Mutating a nanobody against a histidine kinase

Target, a histidine kinase from the Terrabacteria group (possibly a single domain): MGIFLTSSDELYSFVKDEFGETDNYLIAMKHNSFAKSLLKATISTIYRNMDSSRNFILYFDEKGIHEKEMSFSDKSPFVLIPWNEIEEFTEDEKWNKVILKVNHLGKVYGYEIPFNGRIMKGNKERYNILHENSYHRLD

Starting nanobody, numbered sequentially along the chain: QLQLVESGGGLVQAGGSMRLSCAASGFGNINKMGWHRQAPGKQRELVAKIYSGITDYDDSVKGRFTISRDNTKNTVYLQMNSLKVEDTAVYYCAAISYDGNTWNNYWGQGTQVTVSS

Predicted structure:
């Protein structure tokens, strides 16, 4: 039971406090170090990660991806992953989620972004906005 | 294979007009195109961008510059009116492309614009 996350409004308050009013964010589950086969096992990965829940807020602007771990403490900062340090950025959209793959300085991370779920409310709409504006890359 | 080629730069008197072109070749799809500029001793800065028919401009050029795109030719234009000496810079074309899997970004080689008083 996540004590620090009670609603999508509370999640948004962290974004708003740091970046102001915006739709340029996603709620994601992070997966460190991807092998090719891990992407095909995404449902199995979700099942395993329920034991260790690692939810993140991702905010996107011209500087890069600002990521905040939603831990048992609300003191975790937003940490910038600059676009100029991202060697590869891919999308794999499914009917119920999108998977973003980020190669940061040779290390590959996967962000699973579900479109359904109480704290995931609005992810689909925000994903569409971000995709349409190319995640603010080269702004 | 994939190229952005700028043209149309040169010397112009203050108050004058100039039109830059950027031809994109080898691309299947281009999601966003834009212009950046770099004045001597300064960092490269966004001037104008166009994506999905939406245009946006840096405040310093708003009302004087117009970005447009001819999708049939994959060409973007920057119409620059009421030019100022401060507009002197190398102007770079930029593009973002999503190929159905990967997001890629591209820069042209730049074209010099010099505005004389």
């Amino acid at each position: 039971m996540g004590i620090f996350l009670t609603s999508s409004d509370e999640l948004y308050s962290f974004v708003k406090d740091e970046f102001g009013e915006t739709d340029n964010y996603l709620i994601a589950m992070k997966h460190n170090s991807f092998a090719k086969s891990l992407l095909k096992a995404t449902i199995s990965t979700i099942y395993r990660n329920m034991d260790s829940s690692r939810n993140f807020i991702l905010y996107f602007d011209e500087k890069g991806i600002h990521e905040k771990e939603m831990s048992f403490s609300d003191k975790s900062p937003f940490v910038l992953i600059p676009w100029n340090e991202i060697e590869e950025f891919t999308e794999d959209e499914k009917w119920n989620k999108v998977i973003l793959k980020v190669n940061h300085l040779g290390k590959v991370y996967g962000y699973e972004i579900p479109f359904n779920g109480r704290i995931m409310k609005g992810n689909k709409e925000r994903y569409n906005i971000l995709h349409e504006n190319s995640y603010h890359r080269l702004d | 294979q994939l190229q952005l080629v700028e043209s149309g730069g040169g010397l112009v008197q203050a108050g004058g007009s100039m039109r830059l072109s950027c031809a994109a070749s080898g691309f299947g799809n281009i999601n966003k195109m834009g212009w950046h500029r770099q004045a001597p001793g300064k960092q490269r800065e966004l001037v104008a961008k166009i994506y999905s028919g939406i245009t946006d401009y840096d405040d310093s050029v708003k009302g004087r510059f117009t970005i447009s795109r001819d999708n049939t030719k994959n060409t973007v234009y920057l119409q620059m009116n009421s030019l100022k000496v401060e507009d002197t810079a190398v102007y770079y074309c930029a593009a973002i492309s999503y190929d159905g899997n990967t997001w890629n970004n591209y820069w042209g080689q730049g074209t010099q614009v010099t505005v004389s008083s």

All structures and changes in binding are computed predictions, not laboratory measurements.

1. Problem: Is the nanobody variant K49N, S52K, N101S better than its parent, the starting design, or worse, or tied? Solution: Predicted far worse. In the parent, K49 forms a salt bridge with target D139, S52 grazes target E132, and N101 pairs backbones with target E91. The variant cannot be placed reliably on the target. Losing the salt bridge may contribute, but no mutation is isolated.

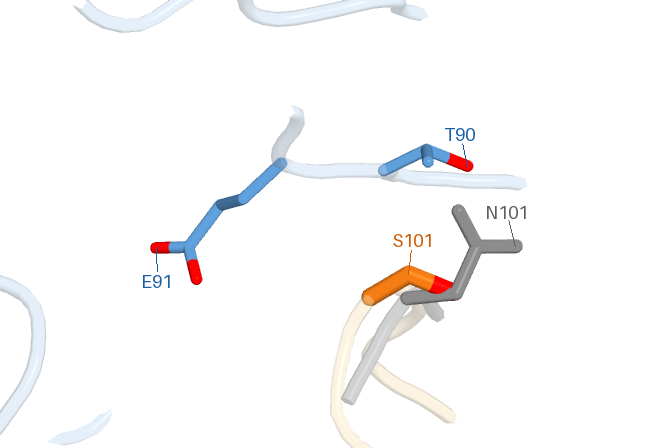
N101S beside target T90 and E91, with the old side chain gray, the new one orange and target residues blue. These views use one predicted model apiece and draw its polar contacts as dashes; the text follows the consensus of the predictions, so the two can differ.

2. Problem: Does Y51R with N101P make a better, worse or equivalent binder? Solution: A worse binder, as modelled. In CDR2, position 51 trades packing against target N133 for hydrogen bonds to N133 and the E132 backbone. In CDR3, P101 keeps the backbone bond and rests against target T90. Nanobody N31 gains a hydrogen bond to target S134, while nanobody K32 loses one to N133. These exchanges do not clearly explain the decline.

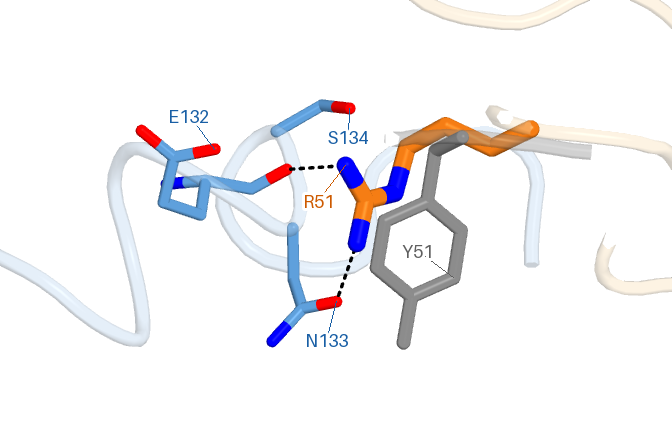
Y51R beside target E132, N133 and S134.

3. Problem: Do D56Y, T102R and N105A raise, lower or preserve binding? Solution: They raise predicted binding, and this variant becomes the parent. In CDR3, R102 keeps the contact with target T90 and adds a salt bridge to E88, while A105 gives up a hydrogen bond to target R137 and packing against L138. Position 56 makes no lasting contact either way. The new charge pair is a plausible cause, though untested alone.

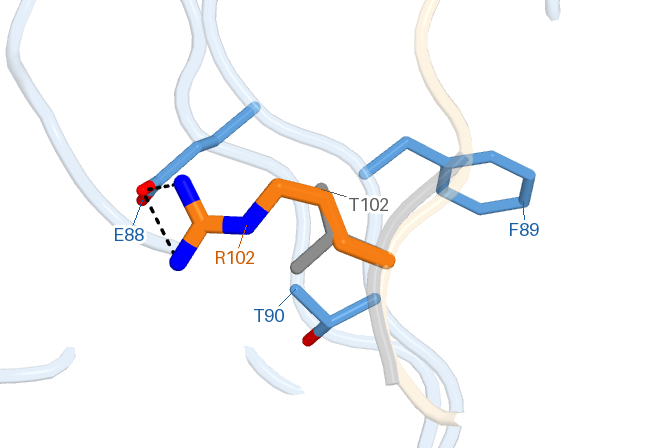
T102R beside target E88, F89 and T90.

4. Problem: Which tag fits K32N, R102A, W103T: better, worse or tie? Solution: Worse, by a large predicted margin. No dependable complex emerges. The mutations remove salt bridges from CDR1's K32 to target D139 and from R102 to target E88, along with the CDR3 tryptophan that lies against target F89, E91, H131, S134 and Y135. Any of these losses could matter.

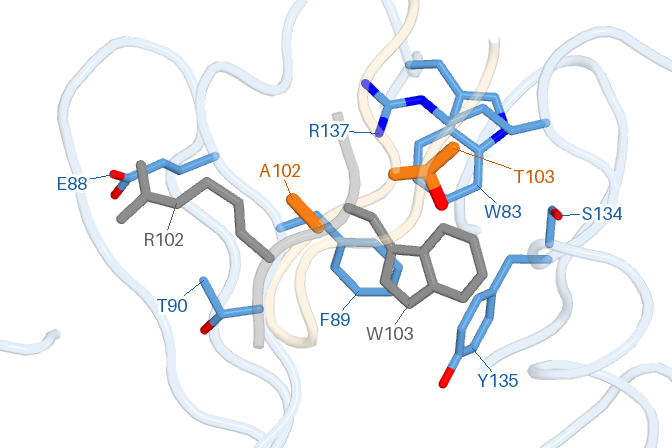
W103T and R102A on the parent's pose, near target E88, F89 and Y135.

5. Problem: Is K49E a better, worse or equivalent binder? Solution: A much worse binder in the prediction. This framework lysine pairs with target D139 in the parent, and the variant finds no convincing placement. Glutamate probably turns attraction into repulsion.

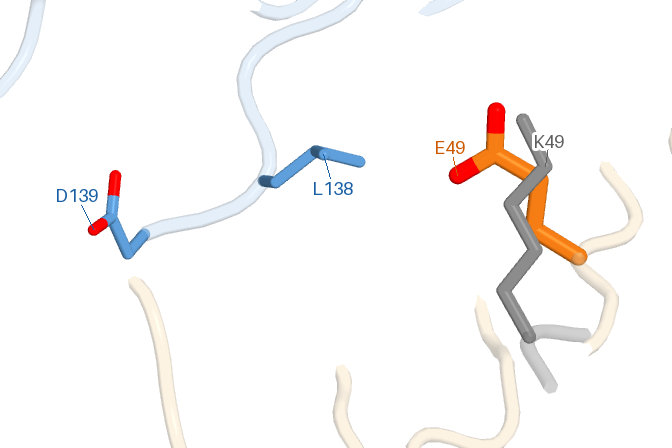
K49E beside target L138 and D139.

6. Problem: Does A105D raise, lower or preserve binding? Solution: It sharply lowers computed binding. Alanine only brushes target R137, whereas aspartate forms a salt bridge with it and touches L138, but nanobody K32 loses its bond to the R137 backbone. Perhaps stripping water from a charge beside leucine costs more than the bridge returns.

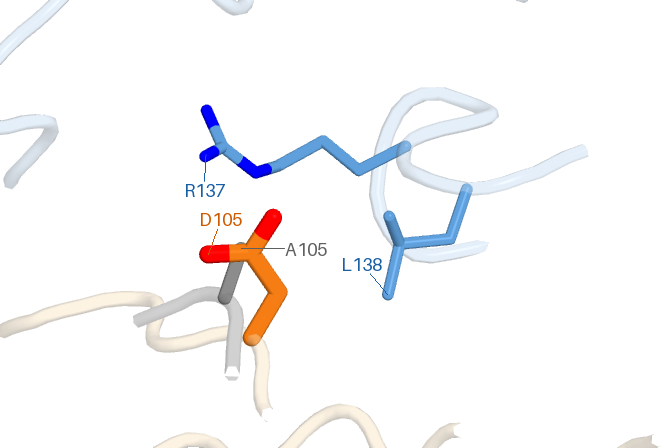
A105D beside target R137 and L138.

7. Problem: Is Y51D with N101D better, worse or a tie? Solution: Modelled as far worse. The parent's Y51 packs and hydrogen-bonds with target N133, and its N101 meets target T90 and E91. The variant's position is uncertain. Both new acids would sit near target glutamates, so repulsion is plausible.

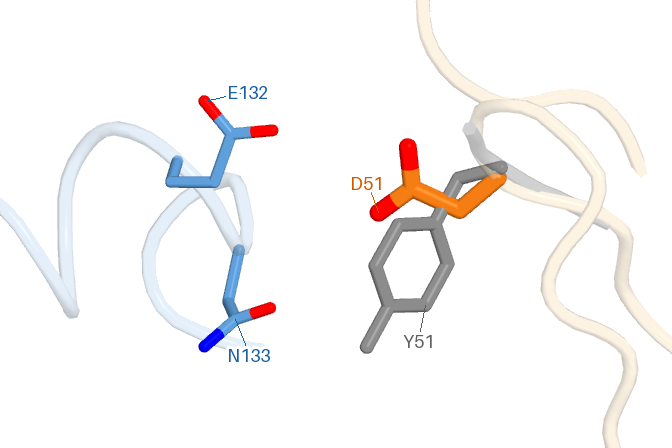
Y51D on the parent's pose, near target E132 and N133.

8. Problem: Does R102Q give a better, worse or equivalent binder? Solution: A far worse binder is predicted. Glutamine cannot keep the salt bridge to target E88, and no reliable complex appears. Positive charge seems valuable here, although the starting design docks with a neutral threonine, so charge may not explain everything.

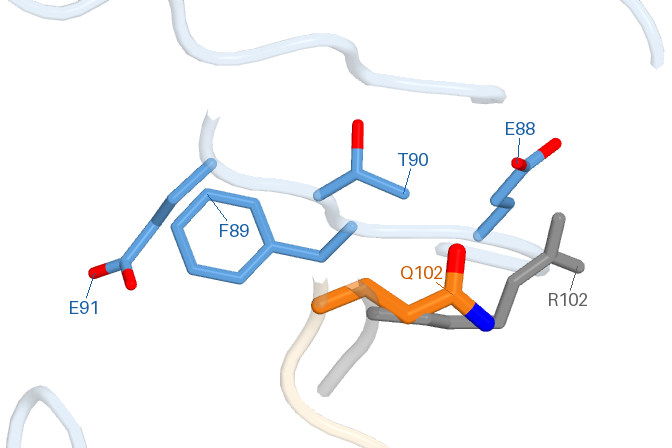
R102Q beside target E88, F89, T90 and E91.

9. Problem: Do K32Q and R102Y raise, lower or preserve binding? Solution: They greatly lower expected binding. Neutral side chains replace the partners of target D139 and E88, and the binding arrangement is unresolved. The lost charges are likely causes, but their effects cannot be separated.

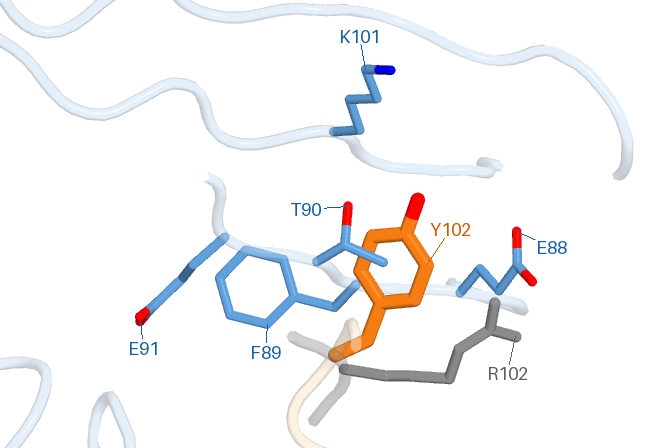
R102Y on the parent's pose, near target E88, F89 and T90.

10. Problem: How would you tag Y51P, R102K, A105L: better, worse or tie? Solution: A predicted tie, so the parent stays. K102 preserves the salt bridge to target E88, suggesting that either positive side chain serves. L105 leans on target L138, P51 lets go of target N133, and nanobody Y98 loses its hydrogen bond to target E91. Gains and losses may cancel.

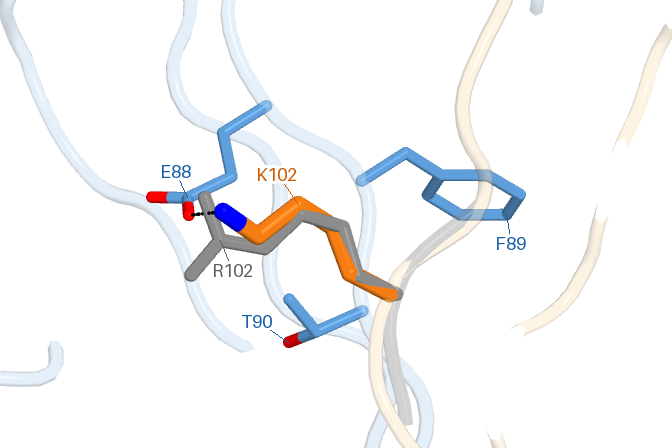
R102K beside target E88, F89 and T90.

11. Problem: Is A94L, I96Q, W103H a better, worse or equivalent binder? Solution: Computed to be a much worse binder. In the parent's CDR3, A94 skims target L138, I96 lies against target R137 and L138, and W103 spans target strand and loop residues. The variant has no trustworthy placement, possibly because glutamine and histidine offer less nonpolar surface, or because leucine crowds the site.

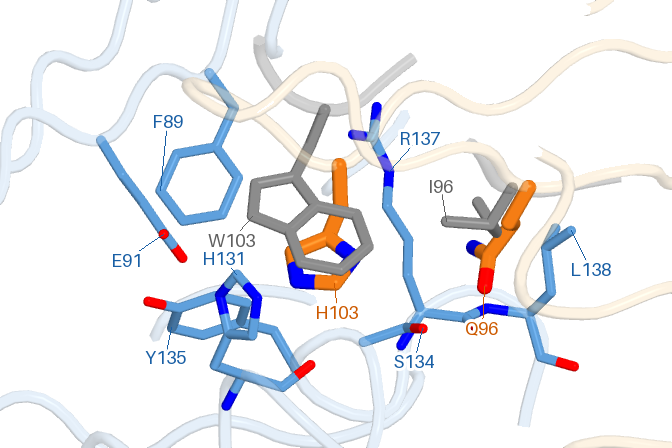
W103H and I96Q on the parent's pose, near target F89, Y135, R137 and L138.

12. Problem: Do K49G and Y98S raise, lower or preserve binding? Solution: They lower it steeply in the model. Glycine removes the salt bridge to target D139, and serine removes a CDR3 ring that contacts target E91 and H131. No clear docking remains. Damage at 49 would fit K49E, but Y98S may contribute too.

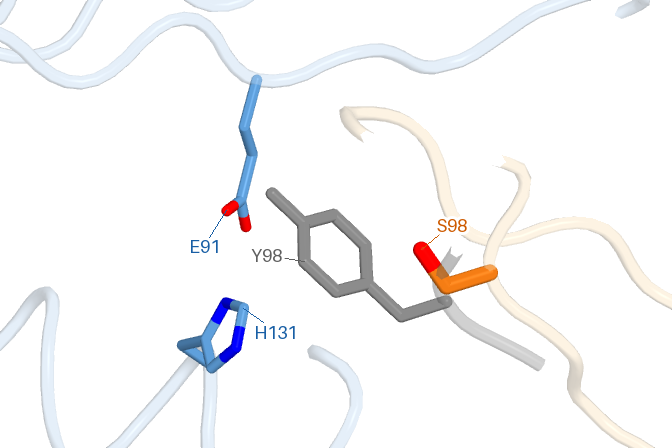
Y98S on the parent's pose, near target E91 and H131.

13. Problem: Does Y51H with W103S come out better, worse or tied? Solution: Far worse, by prediction. The variant cannot be docked with confidence. Since variant 10 ties without Y51's contact with target N133, suspicion falls on losing W103's broad packing, which serine is too small to replace.

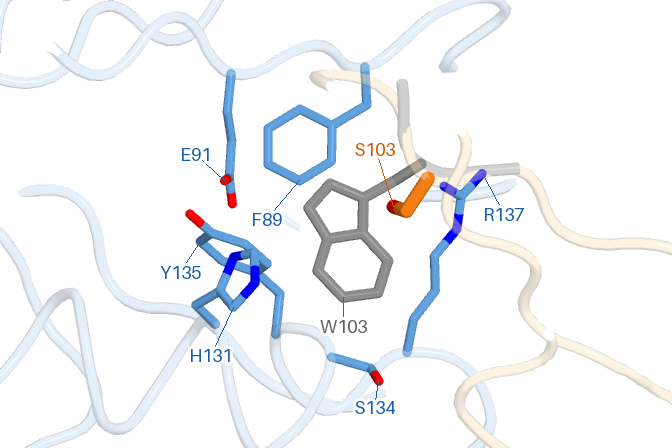
W103S on the parent's pose, near target F89, H131 and Y135.

14. Problem: Do R102S and W103N make a better, worse or equivalent binder? Solution: A much worse binder is expected. Short polar residues replace both the partner of target E88 and the ring against target F89 and Y135, leaving no credible complex. CDR3 probably loses its hold on the target strand.

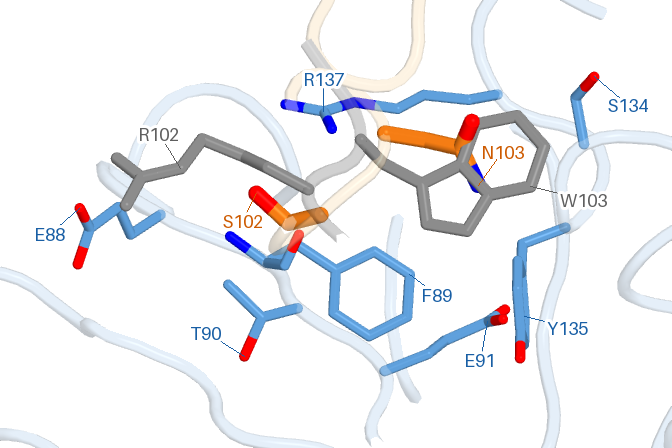
W103N and R102S on the parent's pose, near target E88, F89 and Y135.

15. Problem: Do Y51R and N104T raise, lower or preserve binding? Solution: They raise modelled binding, and both are carried forward. R51 leaves target N133 and hydrogen-bonds to the E132 backbone, while nanobody K32 gains a bond to target S134. Position 104 has no stable contact before or after. Arginine may suit its acidic neighbour, but Y51R also appears in the weaker variant 2, so the accompanying mutations evidently matter.

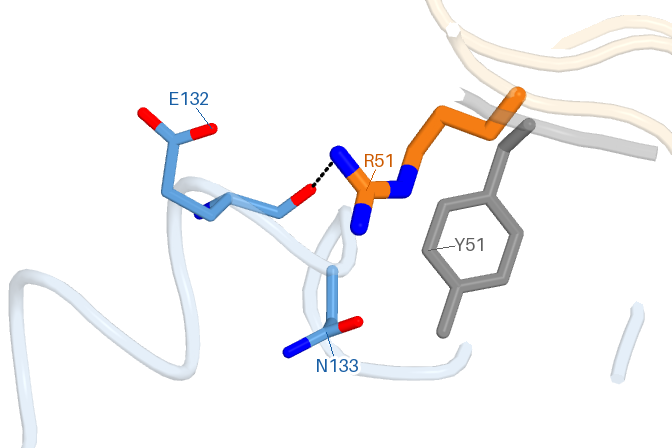
Y51R beside target E132 and N133.

16. Problem: Which tag suits Y98R with Y106W: better, worse or tie? Solution: Predicted worse. R98 replaces tyrosine's hydrogen bond and packing at target E91 with a salt bridge, and adds a hydrogen bond to target H131. Position 106 only grazes target L138 either way, and nanobody K32 loses its bond to target S134. The aromatic ring may fit better than a flexible charge, though Y106W could share the blame.

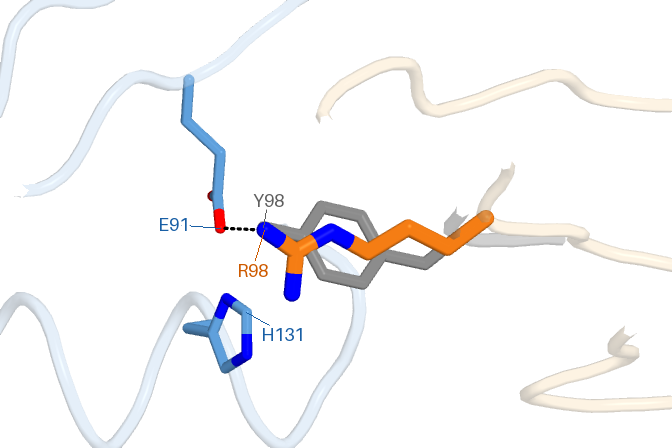
Y98R beside target E91 and H131.

17. Problem: Is N101G a better, worse or equivalent binder? Solution: About equivalent as computed, so the parent is retained. Glycine keeps the backbone pairing with target E91 but loses asparagine's additional bond there and its contact with T90. Nanobody Y98 also stops packing against E91. The backbone seems to do the main work at 101.

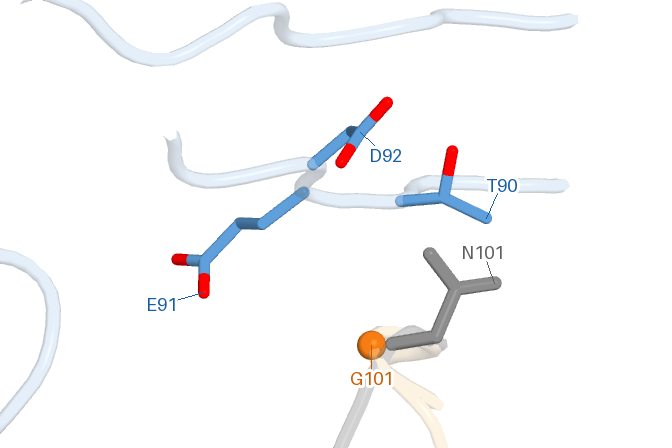
N101G beside target T90, E91 and D92.

18. Problem: Does N31Y raise, lower or preserve binding? Solution: It raises predicted binding and is kept. In CDR1, asparagine hardly reaches target E132 and S134. Tyrosine packs against both and hydrogen-bonds to the backbones of target H131 and E132. Its greater reach probably lets it cover the end of this helix.

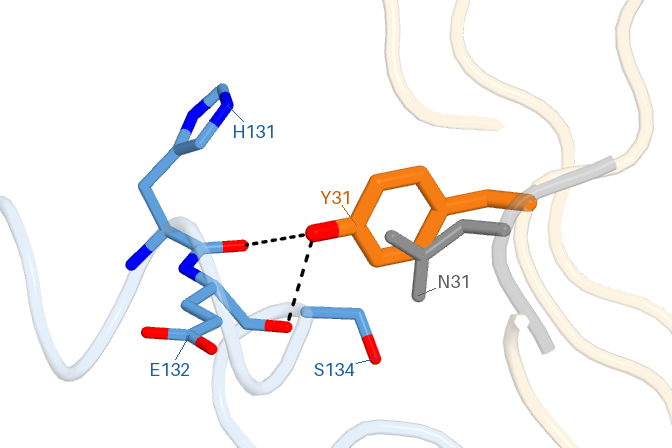
N31Y beside target H131, E132 and S134.

The best design overall carries N31Y, Y51R, D56Y, T102R, N104T and N105A, and is predicted to bind far better than the start: QLQLVESGGGLVQAGGSMRLSCAASGFGNIYKMGWHRQAPGKQRELVAKIRSGITYYDDSVKGRFTISRDNTKNTVYLQMNSLKVEDTAVYYCAAISYDGNRWTAYWGQGTQVTVSS

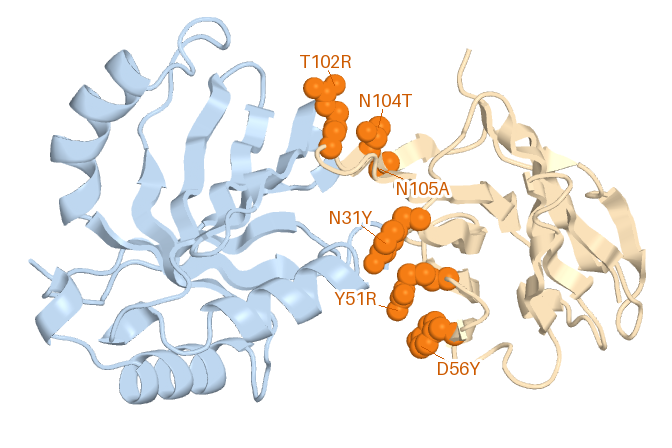
The final complex, with the target pale blue, the nanobody pale orange and side chains that differ from the start as orange spheres.

The predictions favor a binder that meets this target's acids with positive side chains. Nanobody K32 and K49 pair with target D139, arginine or lysine at 102 pairs with target E88, and in the final model R51 forms a salt bridge with target E132.

They also favor aromatic rings: tryptophan at 103 against target F89 and Y135, tyrosine at 98 against target H131, and tyrosine at 31 against target E132 and S134. Of these, only Y31 is tested alone. Nanobody H36, I96, A105 and W107 surround target L138, where an uncharged residue at 105 appears preferable. Position 101 mainly supplies backbone pairing with target E91.

The predictions argue against acids at 49 or 105, against neutralizing the salt bridges, and against shrinking W103, which accompanies a large decline every time. A new salt bridge does not guarantee a gain, as the variants carrying D105 and R98 show.